Biochemist: The target is methylglyoxal synthase from the Terrabacteria group, and the binder is an antibody Fv, numbered sequentially along each chain.

Target: MKIALVAHEVKAAELIDFVVAYRELFERHELYATGTTATMLTDVTRLSINRMRPGDQQIGAMVAQNDVDLLIFFRDPLASLGHQADITALLRLCDVQSIPVATNMATAEILVRSLDLGYFDWRYAVQTKDLRTETELRASGME

Starting design: VH: QVQLVQSGAEVKKPGASVKVSCKAFGYDFTEHLIHWVRQAPGQGLEWVGWILPFTDKTNYAQKFQGRVTMTRDTSISTAYMELSRLRSDDTAVYYCARFYAGGTPLAIWGQGTMVTVSS VL: DIQMTQSPSSVSASVGDRVTIACRASESIKKWLNWYQQRPGKAPQLLIYAASNLHSGVPSRFSGSGSGTDFTLTINSLQPEDFATYYCQQDRYPPYTFGGGTKLEIK

Predicted starting complex, target first:
Amino acid sequence: MKIALVAHEVKAAELIDFVVAYRELFERHELYATGTTATMLTDVTRLSINRMRPGDQQIGAMVAQNDVDLLIFFRDPLASLGHQADITALLRLCDVQSIPVATNMATAEILVRSLDLGYFDWRYAVQTKDLRTETELRASGME
Amino acid sequence: QVQLVQSGAEVKKPGASVKVSCKAFGYDFTEHLIHWVRQAPGQGLEWVGWILPFTDKTNYAQKFQGRVTMTRDTSISTAYMELSRLRSDDTAVYYCARFYAGGTPLAIWGQGTMVTVSS
Amino acid sequence: DIQMTQSPSSVSASVGDRVTIACRASESIKKWLNWYQQRPGKAPQLLIYAASNLHSGVPSRFSGSGSGTDFTLTINSLQPEDFATYYCQQDRYPPYTFGGGTKLEIK
């Protein structure tokens, strides 16, 4: 699975702590992060992380092309200045592609545990133009 | 050229504190861990801790917890290690080091700072 | 914390000899072990990273092997400049602990 790891500056320490806590899980997946975040995470965890440049535009492009399976974005909820439009656009792209998103540690924890249990296997169907989620596949037996 | 340059040797009395500086050159200081390692005369290497300058996050070896404080000033690309309540067995050469460049081992060490604690 | 145990603590050897130094971790560190060489009065220098990869500029007579908990550094055909102290270090999890060192001396 392809996992994008992003944090606003004030949340960088929290993201680092989260990735350390789940290092063994993250080690089994393809990781993507923005420049500064990628450097710090690699120094602390030594995980193999693909560095994106420029970060925000590259993540948006990957999401738009359905090349990300999970977005973890620890955003500053009080940063209402200049960044809200970009965040909203990115989340909208994730909704279009049915990409799971975690914007906080509690949601991220639930999603990474679900990843280990195979609950993301439906992503292959979405990526091959079968745009069904697990919910849609279960419901199709009733369609 | 990436390098780390440390402050000069210090002589202290027991019970005092010492603050060693480590100035970084040739790279983005904020994005990489600075490790501190010490070596008593004739002894092995002992890891003291690290600081991540971007977040000011620190991690200290349990032996030094409560006596060591690592700080930085990002405006001058300088890390600091302060050790308080000094005793004679704190006599050592103190190194700062950068072990990695984005996951690739780099192993850049400062020249070391001799701290002598004697009455 | 992961404890690193190095053996032997010292070795006497002649130029041309093969020397093997062992390092054991108290728990699995997978491949995340580094070897350093320290000459008297100098800062340590990296020899090997990730158990078996030679750092840039390190002579091919140095090699590392092992994974999990048991690791070795081997020096083939010992040279006069190899008389130094050698340290292993784990870098899988903080704190990044060192072994106790192995002093390599000329006979």

Where does the antibody sit?

Structural biologist: On a mostly helical surface rich in charged residues. These structures are modelled, so read every effect on binding as a prediction rather than a measurement.

Biochemist: VH E31 hydrogen-bonds to target T36 and rests against T39, while VH G102 grazes target T42 and D43. Can I order VH E31->D with G102->L without worrying about losing binding?

Structural biologist: No, predicted binding drops sharply. The variant has no reliable placement, so contacts cannot explain why. Leucine may crowd a loop that needs glycine, but either swap could be responsible.

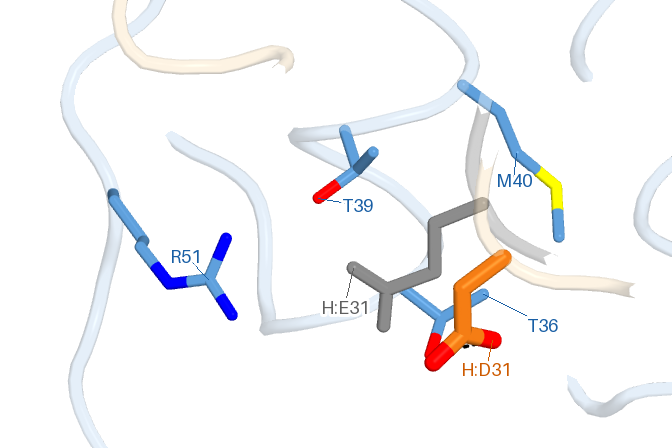
VH E31->D near target T36 and T39, with the old side chain gray, the new one orange and target residues blue. Here and below, any dashes link polar atoms that lie close in one sampled model; the text goes by what most predictions agree on, which may be fewer bonds.

Biochemist: VH F54 lies against target E9, A12 and M40. Is binding diminished with VH F54->I plus E31->T, again replacing the partner of target T36?

Structural biologist: Yes, greatly diminished in the prediction, and again the placement is uncertain. Isoleucine may cover that patch less well than a broad ring, though the swaps cannot be separated. The starting design stays.

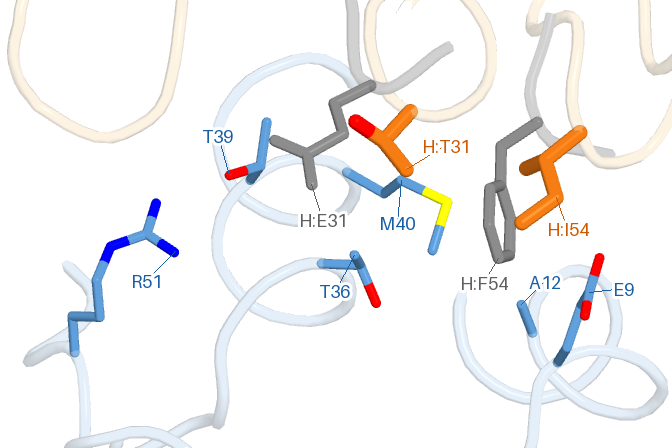
VH E31->T and F54->I near target E9, A12, T36 and M40.

Biochemist: VL W32 only brushes target E27 and R46. Is VL W32->Y an upgrade?

Structural biologist: Yes, a large predicted upgrade. Tyrosine settles against target R46 and hydrogen-bonds to its backbone and to E27. The smaller, hydroxyl-tipped ring probably fits where tryptophan cannot. This becomes the best design so far.

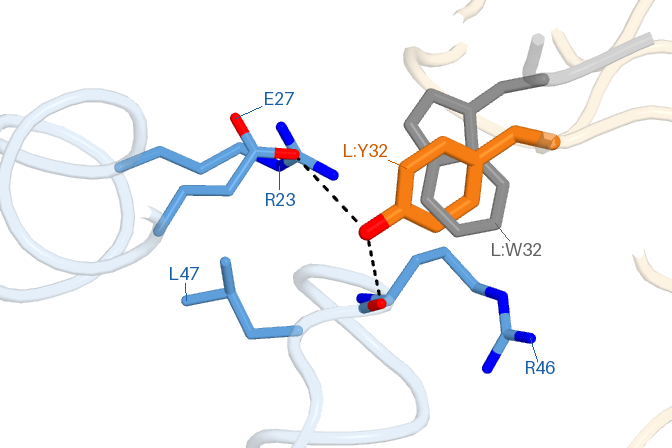
VL W32->Y near target E27 and R46.

Biochemist: VH L33 touches target D43 and V44, with a backbone hydrogen bond to D43. VH Y100 leans on target R46 and hydrogen-bonds to it. What are VH L33->T and Y100->D likely to do?

Structural biologist: They are expected to enhance binding. Threonine keeps the backbone bond and adds a side-chain bond to target D43. The new aspartate has no stable contact, but VH F99 now meets target D43 and R46, and the VH G103 backbone bonds to R46. Meanwhile, VL Y32 loses its bond to the target R46 backbone, and VH K57 leaves target A13. A small hydroxyl plausibly suits the target carboxylate, but the gain belongs to the pair. Both carry forward.

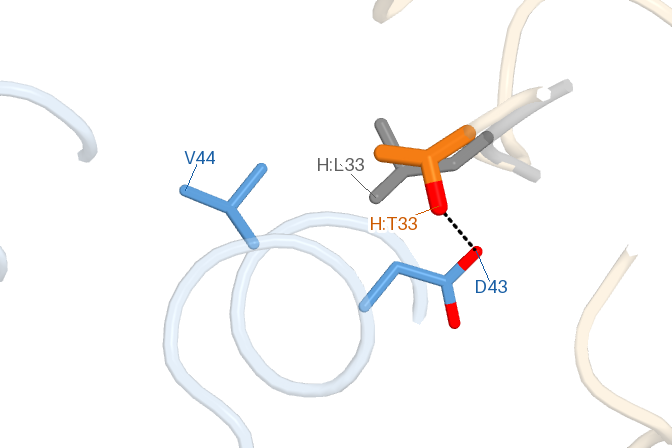
VH L33->T near target D43 and V44.

Biochemist: VH H32 rests on target T39 and hydrogen-bonds to D43. Should I prioritize VH H32->N?

Structural biologist: No, deprioritize it; computed binding falls. Asparagine keeps the hydrogen bond, but both it and VH E31 lose touch with target T39. The ring apparently supplies useful packing as well as polarity.

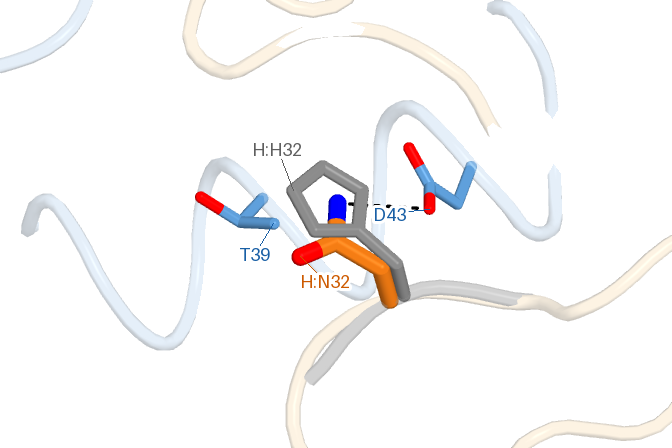
VH H32->N near target T39 and D43.

Biochemist: VH T104 skims target R46. VL Y93 lies against target R23 and E24, hydrogen-bonding to the latter. Can I safely order VH T104->N with VL Y93->P?

Structural biologist: No, binding is predicted to drop. Asparagine still only skims target R46, and proline makes no lasting contact. VL R92 gains a salt bridge to target E24, while VL Y96 loses contact with target R46. Proline may distort the loop, though its effect is not isolated.

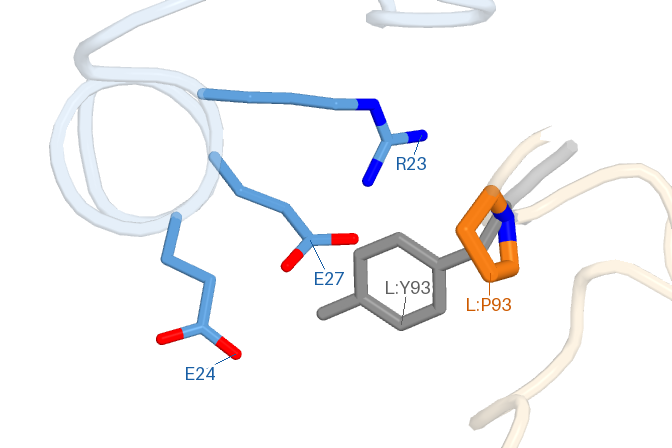
VL Y93->P near target R23 and E24.

Biochemist: VH E31 bonds to target T36 and touches T39, and the VH G103 backbone bonds to target R46. Is binding diminished with VH E31->S and G103->Q?

Structural biologist: No, it is essentially undiminished in the model. Serine touches target T36. Glutamine keeps the backbone bond, adds one to the target L47 backbone and reaches S48, but VH H32 loses its bond to target D43. Gains and losses may cancel, and neither swap is kept.

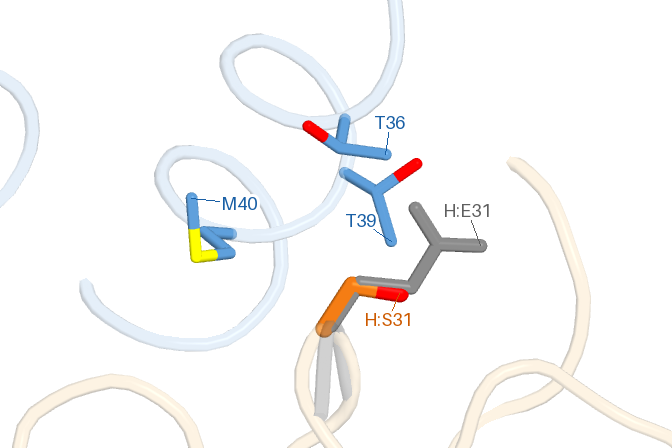
VH E31->S near target T36 and T39.

Biochemist: Is VL Y93->E an upgrade, replacing that ring against target R23 and E24?

Structural biologist: No, more of a predicted sidegrade, so tyrosine stays. Glutamate finds no steady partner, while VL R92 again bridges to target E24, perhaps compensating. This suggests that losing the ring does not alone explain the proline variant's decline.

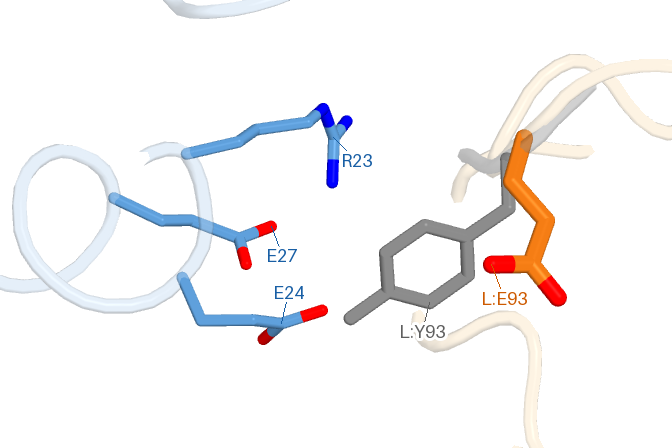
VL Y93->E near target R23, E24 and E27.

Biochemist: VL K30 forms a salt bridge with target E27. VL Y32 hydrogen-bonds to that glutamate and lies against target R46. What are VL K30->H and Y32->H likely to do?

Structural biologist: Likely nothing to binding, by the prediction. VL H30 hardly reaches target E27, while VL H32 retains only the contact with target R46. A compact ring against that arginine may matter more than the bonds to the glutamate. The best design so far is unchanged.

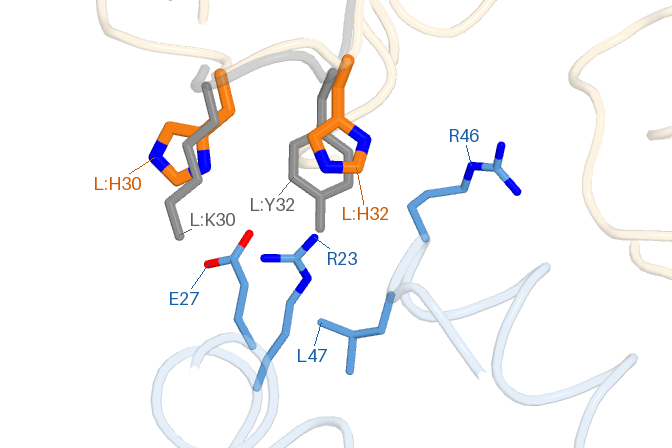
VL K30->H and Y32->H near target E27 and R46.

Biochemist: VH T55 touches target A13, and VH F99 covers target D43 and R46. Should I prioritize VH T55->I with F99->N?

Structural biologist: No, modelled binding falls. Isoleucine still touches target A13, and asparagine hydrogen-bonds to D43 but gives up R46. VH K57 picks up target I16, while VH E31 loses target T39. Losing the aromatic face beside the arginine is a plausible cause, though both swaps may contribute.

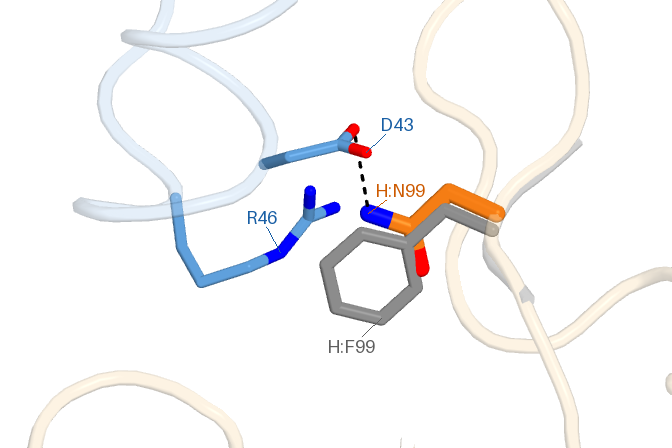
VH F99->N near target D43 and R46.

Biochemist: With VL Y32 engaging target E27 and R46, can I order the reversal, VL Y32->W, without losing binding?

Structural biologist: No, expect binding to drop. Tryptophan loses those contacts and merely grazes target S48, again suggesting that the larger ring fits poorly.

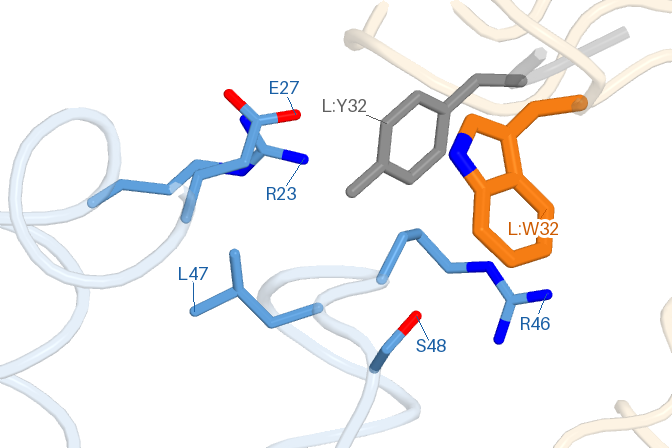
VL Y32->W near target E27, R46 and S48.

Biochemist: VH A101 has no consistent target contact, and VH P105 just brushes target R46. Is binding diminished with VH A101->D and P105->G?

Structural biologist: No, it is predicted to be enhanced. Neither residue gains a contact, so direct interactions do not explain it. The backbone bond to target R46 shifts from VH G103 to VH T104, and VH E31 loses its bond to target T36. Glycine may let the loop settle, or the added negative charge may favor the arginine. Both swaps join the best design so far.

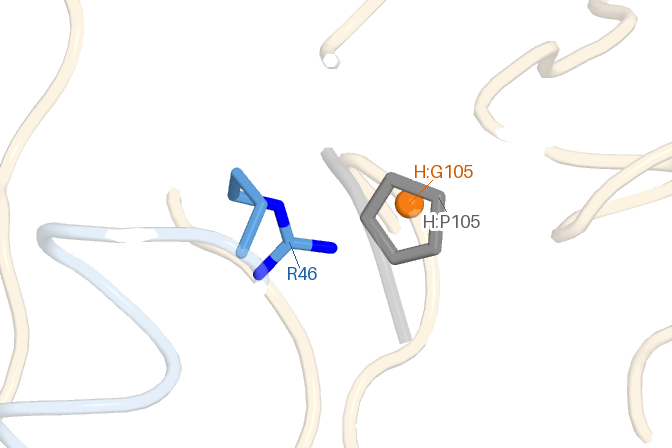
VH P105->G near target R46.

Biochemist: VH T33 holds target D43 through backbone and side-chain hydrogen bonds. Is VH T33->R an upgrade?

Structural biologist: No, a large computed downgrade. Arginine forms a salt bridge with target D43 and reaches V44, but brings positive charge close to R46. VH H32 loses target D43, and VH W50 loses target V44. Repulsion and crowding probably outweigh the gains, which include hydrogen bonds from VH E31 to target T36 and from VL D91 to target R46.

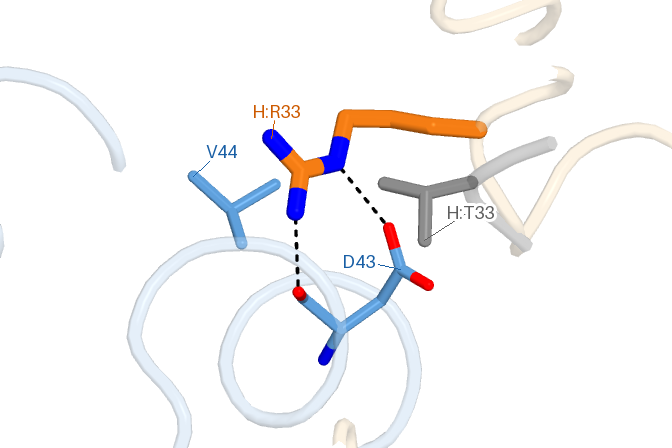
VH T33->R near target D43 and V44.

Biochemist: VH H32 touches target T39 and bonds to D43, while VL Y32 engages target E27 and R46. What are VH H32->L and VL Y32->D likely to do?

Structural biologist: They are predicted to diminish binding. Leucine preserves the packing without the hydrogen bond, and aspartate trades tyrosine's contacts for a salt bridge to target R23. VH E31 and F54 gain contacts with target T36, but VH F99 loses target D43, VH T104 its bond to target R46, and VL Y93 its contact with target R23. A looser hold around target D43 and R46 may be the cause.

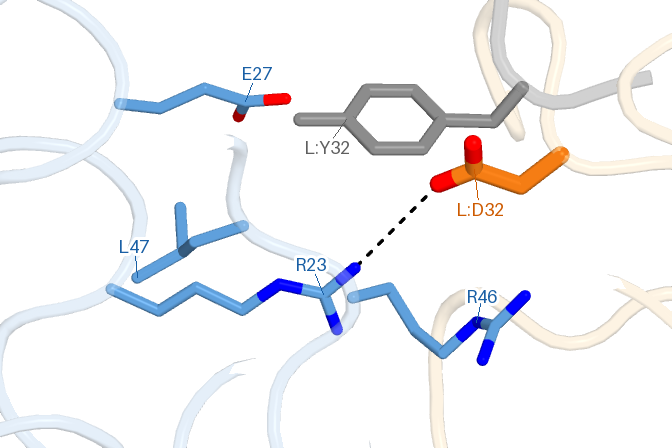
VL Y32->D near target R23, E27 and R46.

Biochemist: Which design ranks highest overall?

Structural biologist: The one with VL W32->Y and VH L33->T, Y100->D, A101->D and P105->G. Its predicted binding is far better than the start's, and its interface is modelled with confidence.

Its sequence: VH: QVQLVQSGAEVKKPGASVKVSCKAFGYDFTEHTIHWVRQAPGQGLEWVGWILPFTDKTNYAQKFQGRVTMTRDTSISTAYMELSRLRSDDTAVYYCARFDDGGTGLAIWGQGTMVTVSS VL: DIQMTQSPSSVSASVGDRVTIACRASESIKKYLNWYQQRPGKAPQLLIYAASNLHSGVPSRFSGSGSGTDFTLTINSLQPEDFATYYCQQDRYPPYTFGGGTKLEIK

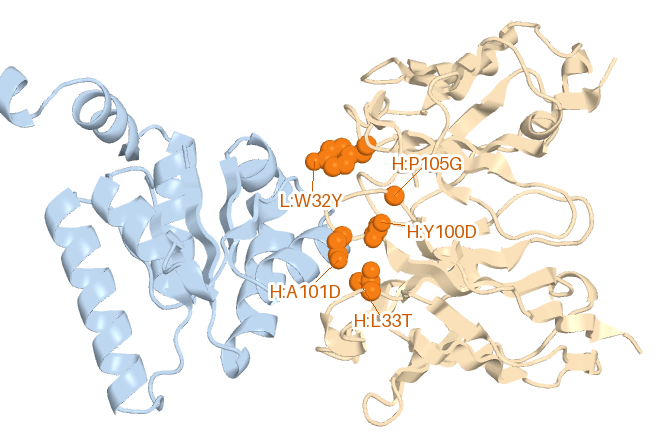
The whole final complex, with the target pale blue, the binder pale orange and side chains that differ from the start as orange spheres.

Biochemist: So what does this target want from a binder?

Structural biologist: The predictions favor a close fit around target D43 and R46. For the aspartate, that means a hydrogen-bonding ring at VH 32 and a small hydroxyl side chain at VH 33. For the arginine, it means a compact aromatic such as tyrosine at VL 32, probably phenylalanine at VH 99, and a VH loop offering a backbone hydrogen bond, with VL D91 and Y96 alongside.

Farther out, hydrophobic VH W50, L52 and F54 cover target V44, M40 and A12, and VH K57 pairs with target D17, though none was varied alone. VL 30 and 93 appear more tolerant.

The predictions disfavor arginine at VH 33, tryptophan at VL 32 and losing the ring at VH 32. Paired swaps also suggest caution about bulk at VH 102, proline at VL 93 and removing the rings at VH 54 or 99. A new salt bridge is not enough to raise predicted binding when neighboring contacts are lost.